# Binder variants against Phage related protein from Acetobacter

Target, Phage related protein from Acetobacter: MPSLTPVEFAGLLAGMVAEVENAVHEGLEKATKIVQREAKAELGRYQDAAGPFPAWAELADSTKDDRVRHGYPENEPGLRSGGMRDSIERNVQGRTGRVGSNDDKMVYFELGTTKQPPRSVLAGALIRKEDEVAKVIGHHFVGHLFGEQVVGGALPVINDE

Starting minibinder: NNYDLSKADGPLYMPISANGDMRVYPNLEGLKEYSEEGLKKYLAALAIFDAEVERKIKERRAKLKLFVLEIARKYMKDPDPDEVDEIVDEIIP

All structures here, and all verdicts on whether a mutation strengthens, weakens or maintains binding, are computed rather than measured.

## The helices and the N-terminal loop

What happens when K56G replaces a lysine in the binder's first helix?

Prediction: The variant comes out behind the starting design. K56 forms a salt bridge with target E130, whereas glycine makes no lasting contact. The hydrogen bond from binder Y42 to target E110 also disappears. Losing the charge pair probably hurts, as may glycine's tendency to destabilize helices. The starting design remains the running best.

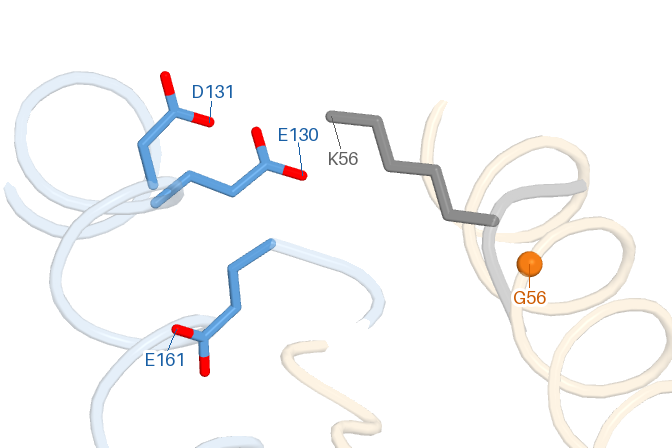
K56G beside target E130, D131 and E161, with the old side chain in gray, the new one in orange and target residues in blue. In every panel, a dashed line is a polar contact in that particular model; some don't hold up in repeat predictions, and the text doesn't count them.

How does D9N, in the binder's N-terminal loop, compare with the running best?

Prediction: Predicted affinity falls, and D9 stays. The aspartate only grazes target N102, and asparagine, similar in shape but uncharged, finds no stable partner. Elsewhere, binder I16 gains contact with target L28 while binder M76 loses target L4. These small changes do not clearly explain the decline.

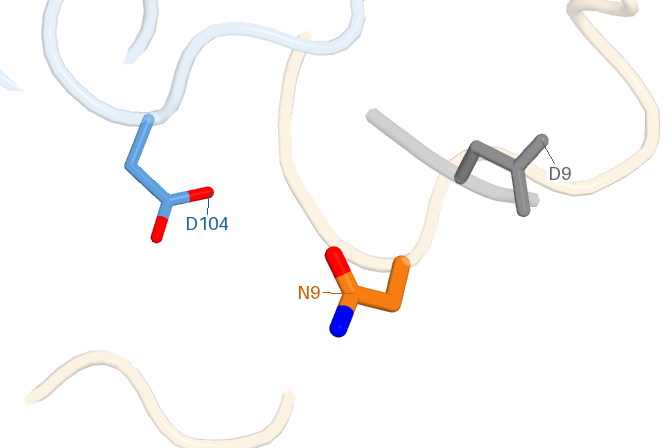
D9N near target D104, with the old binder laid onto the new pose.

What does L46H+E83K do, with a mutation in each binder helix?

Prediction: The pair comes out behind and is dropped. L46 rests against target F53 and E83 against target P6, and neither replacement keeps its contact. Polar histidine is plausibly a poorer partner than leucine for an aromatic ring, but its effect cannot be separated from the charge reversal at position 83.

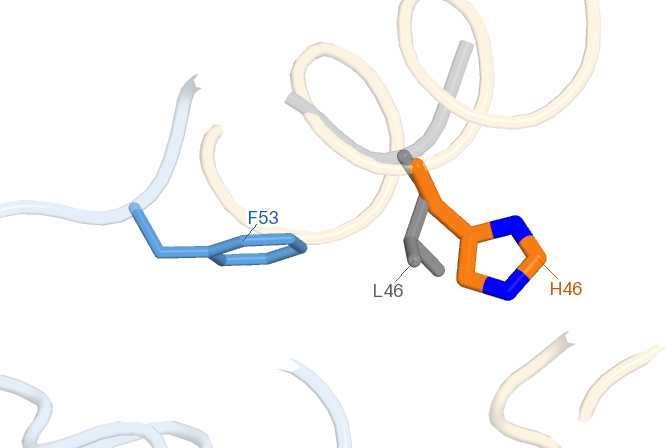
L46H beside target F53.

Does N2S, near the binder's N-terminus, make a difference?

Prediction: Predicted affinity holds about level, so N2 is retained. Neither small polar residue engages the target consistently. A salt bridge appears elsewhere, between binder K56 and target D131, without a clear benefit.

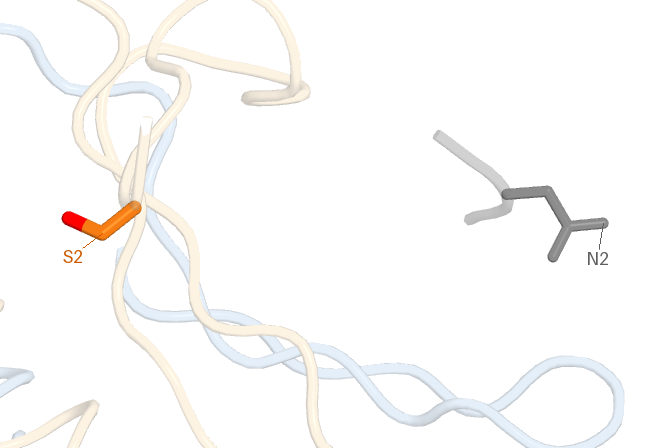
N2S, with the old binder laid onto the new pose and no target residue close enough to draw.

What about N1S+Y3L, on either side of that position?

Prediction: The variant roughly ties with the running best and is not carried forward. S1 touches target E89, where N1 has no regular partner. L3 settles against target E89 and G100, replacing the tyrosine's glancing contacts with E89, N91 and N102. Meanwhile, binder K32 loses its backbone hydrogen bond to target Y108, so gains and losses may cancel.

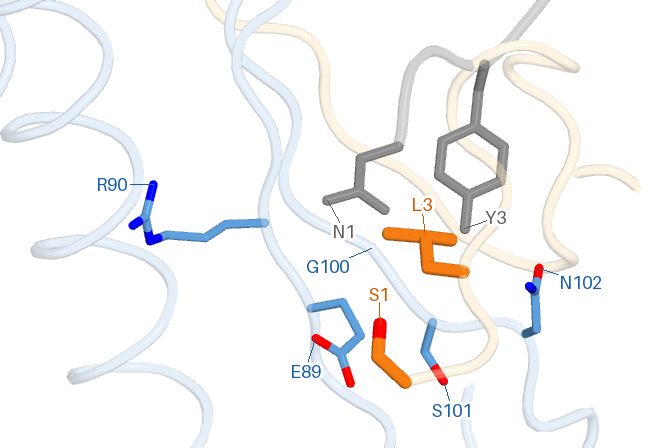
N1S+Y3L near target E89, R90, G100, S101 and N102, with the old binder laid onto the new pose.

## The first strand and the early turns of the first helix

How does the design respond to S17K, in the binder's first strand?

Prediction: Predicted affinity rises, and this variant becomes the running best. Serine and lysine both lightly brush target L28, R95, T96 and I137. Binder M14 gains packing against target V99, while binder A18 loses its backbone hydrogen bond and packing with target R95. The contacts offer no clear reason for the improvement.

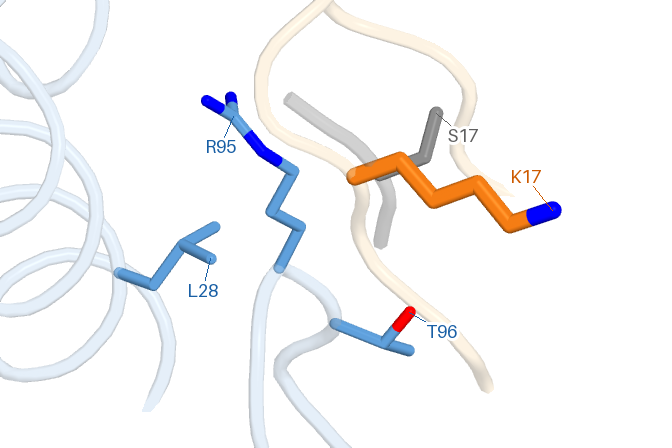
S17K among target L28, R95 and T96.

With K17 in place, what follows from I48H in the binder's first helix?

Prediction: This variant comes out behind, so I48 stays. Isoleucine lies against target P52; histidine leaves that proline and only skims target E130. The binder also shifts, separating its M22 from target L126 and its V24 from target A123. A nonpolar side chain here may help keep the binder seated.

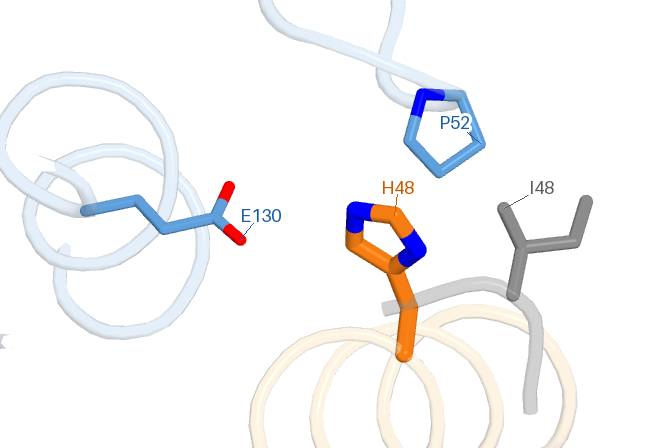
I48H with target P52 and E130.

Where does M14I, in the binder's first strand, place the design?

Prediction: It comes out ahead, and M14I joins S17K in the running best. Isoleucine preserves the backbone hydrogen bond to target V99 and the packing against target L122 and L126, though it gives up methionine's packing with target V35 and V99. Binder A18 regains its backbone hydrogen bond to target R95. Beta-branched residues favor strands, so isoleucine may steady the pairing despite its shorter reach.

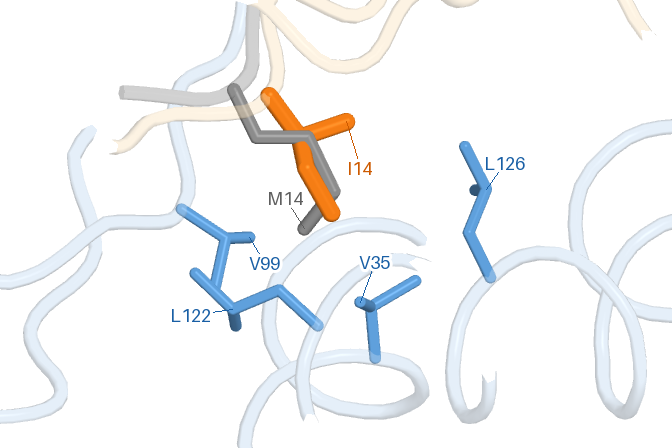
M14I among target V35, V99, L122 and L126.

What is the effect of L12N+Y42V, which alters the binder's first strand and first helix together?

Prediction: Predicted affinity falls steeply, and neither mutation is kept. L12 makes a backbone hydrogen bond with target S101 and nestles against target V107, E110 and L122, while N12 manages only a faint contact with target N102. V42 still meets target F53, L111 and A123 but loses the tyrosine's packing and hydrogen bond with target E110. The binder shifts as well. Either mutation, or both, could be responsible.

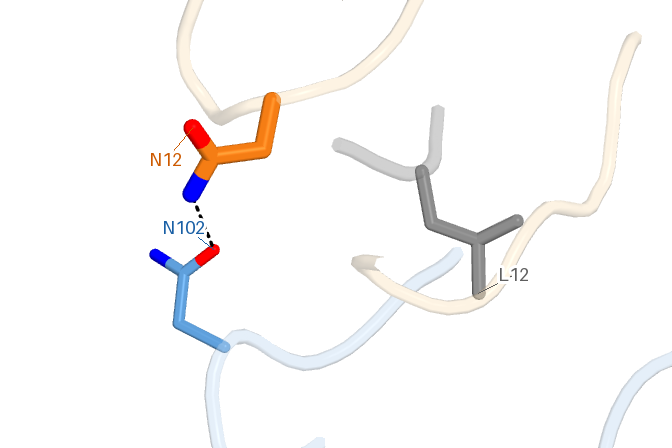
L12N near target N102, with the old binder laid onto the new pose.

## Farther along the helices

Does I57L, an exchange of isomers in the binder's first helix, matter?

Prediction: The variant comes out far behind, and I57 stays. Neither residue has a persistent target contact. Elsewhere, binder K56 loses a salt bridge with target D131 and binder I87 parts from target P6. Leucine's different branching might disturb the binder's own packing, but the interface contacts alone do not explain so large a drop.

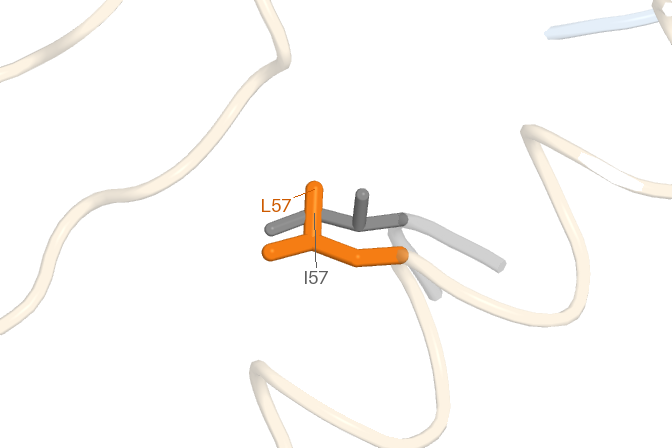
I57L, with no target residue close enough to draw.

How does F67Q, later in the same helix, fare?

Prediction: There is a large fall in predicted affinity, so F67 is retained. Both side chains touch target F146, but a polar amide now stands in for an aromatic ring. The likely cost is poorer hydrophobic packing: a contact can persist while its chemistry becomes less suitable. Binder Y13 also loses contact with target R98.

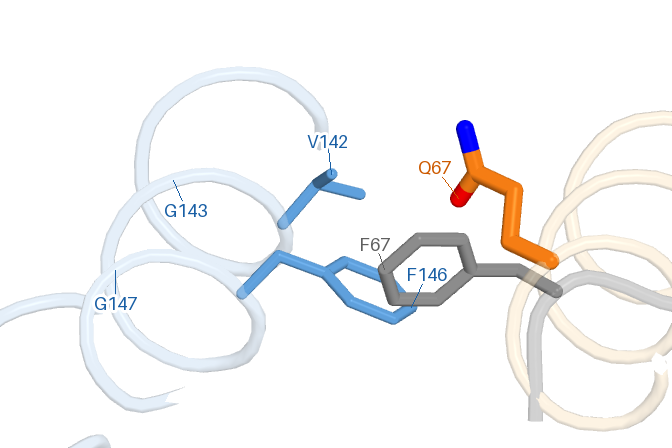
F67Q beside target V142, G143, F146 and G147.

What does I91F do in the binder's second helix?

Prediction: It comes out behind the running best and is set aside. Phenylalanine keeps isoleucine's contacts with target L13 and A14 and adds target V17, while binder Y13 loses target R98. The bulky ring may fit this helical surface less comfortably, even though it reaches more of it.

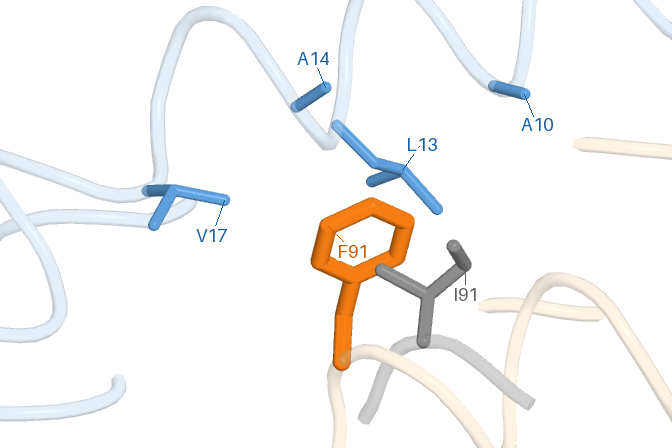
I91F against target A10, L13, A14 and V17.

## Around the strand pairing and the end of the first helix

What results from A8G+P15E, in the binder's N-terminal loop and first strand?

Prediction: Predicted affinity rises, and both mutations enter the running best. P15 sits loosely by target T96 and G97, whereas E15 lies against target T96 and R98 and forms a salt bridge with the arginine. G8 grazes R98 too, where A8 has no lasting contact. The loop gains other contacts, including a hydrogen bond from binder N1 to target D104. The charge pair and the removal of proline from a strand are plausible causes, but glycine's flexibility may also help, and neither mutation is tested alone.

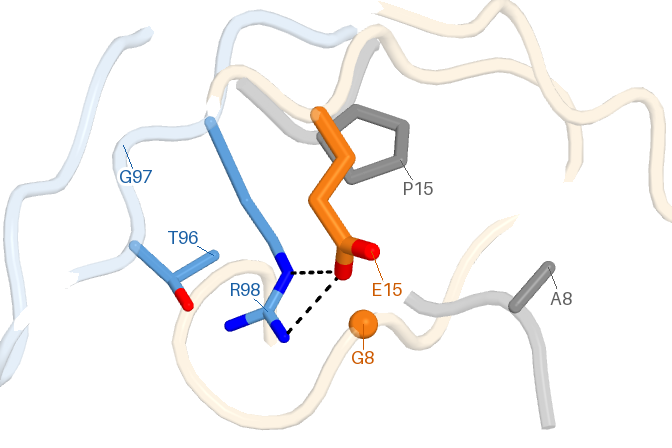
A8G+P15E with target T96, G97 and R98.

How does L12R+V68M, in the binder's first strand and first helix, compare?

Prediction: The pair comes out far behind and is discarded. R12 keeps the backbone hydrogen bond to target S101, touches target M106 and V107, and forms a salt bridge with target E110, but loses leucine's contact with target L122. M68 stays against target F146 while trading target F9 for L13. Disrupted hydrophobic packing may outweigh the new salt bridge, though the loss cannot be assigned to either site.

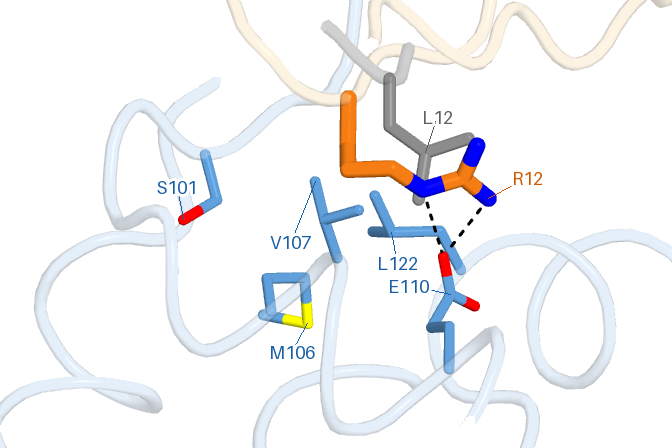
L12R among target S101, M106, V107, E110 and L122.

What happens when N1D+P11R places charges in the binder's N-terminal loop?

Prediction: Predicted affinity is essentially unchanged, and the running best stands. R11 keeps proline's contacts with target N102 and V107, adding backbone hydrogen bonds with target S101 and N102, packing against D103 and a salt bridge with D104. D1, however, loses the hydrogen bond that N1 makes to target D104. The two effects may offset each other.

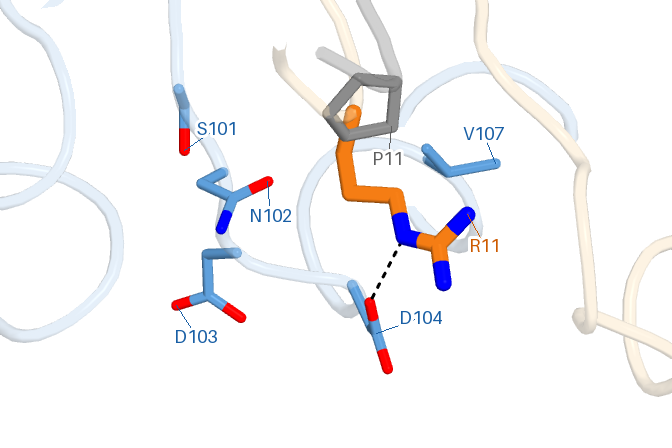
P11R with target S101, N102, D103, D104 and V107.

Does R73K, late in the binder's first helix, change the picture?

Prediction: The variant comes out about even, and R73 stays. Arginine has no consistent target partner, and lysine only brushes target P2. Keeping the positive charge at such a peripheral position probably disturbs little.

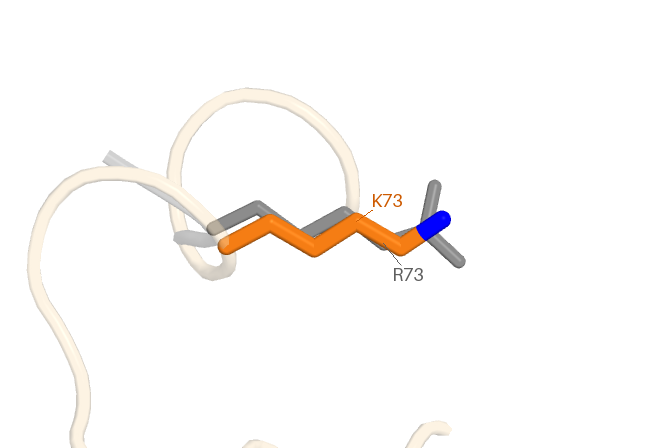
R73K, with no target residue near enough to be shown.

## The whole interface

The best design overall carries A8G+M14I+P15E+S17K and comes out far ahead of the start in the prediction, with a confidently modelled interface.

Its sequence: NNYDLSKGDGPLYIEIKANGDMRVYPNLEGLKEYSEEGLKKYLAALAIFDAEVERKIKERRAKLKLFVLEIARKYMKDPDPDEVDEIVDEIIP

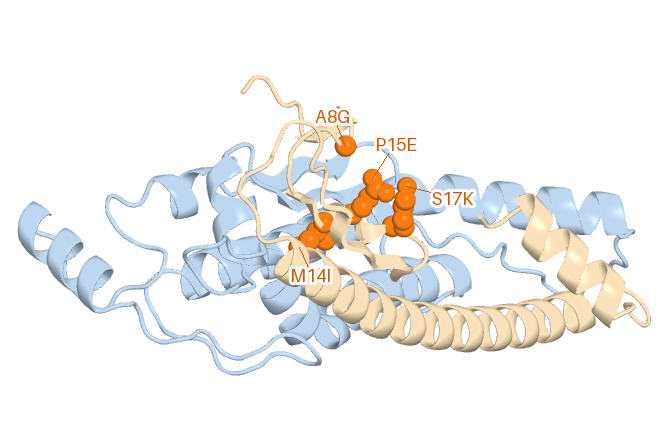
The whole final complex, with the target in pale blue, the binder in pale orange and side chains that differ from the start as orange spheres.

The predictions favor a binder strand that pairs with the target's backbone, joining binder L12, I14 and I16 to target S101, V99 and G97. These side chains are nonpolar, and isoleucine is preferred to methionine at position 14, against target L122 and L126. Binder E15, favored together with G8, supplies a negative charge for target R98. Lysine is preferred to serine at position 17 and hydrogen bonds to target T96 in the final model.

Along the helices, the predictions favor closely fitted hydrophobic groups: aromatic binder F67 against target F146, and isoleucine at binder position 91 against target L13 and A14. They also favor keeping binder K56 opposite target E130 and D131. Binder L12, Y42, L46, V68 and E83 look worth preserving, although the evidence for each comes from paired mutations.

The changes to avoid, by these predictions, are polar replacements at hydrophobic contacts, glycine at binder position 56 and a bulky ring at 91. Binder D9, I48 and I57 also deserve caution, since replacing them lowers predicted affinity although none holds a firm target contact in the final model. Positions 1 to 3, 11 and 73 tolerate the variants tried, but added contacts there bring no clear predicted gain.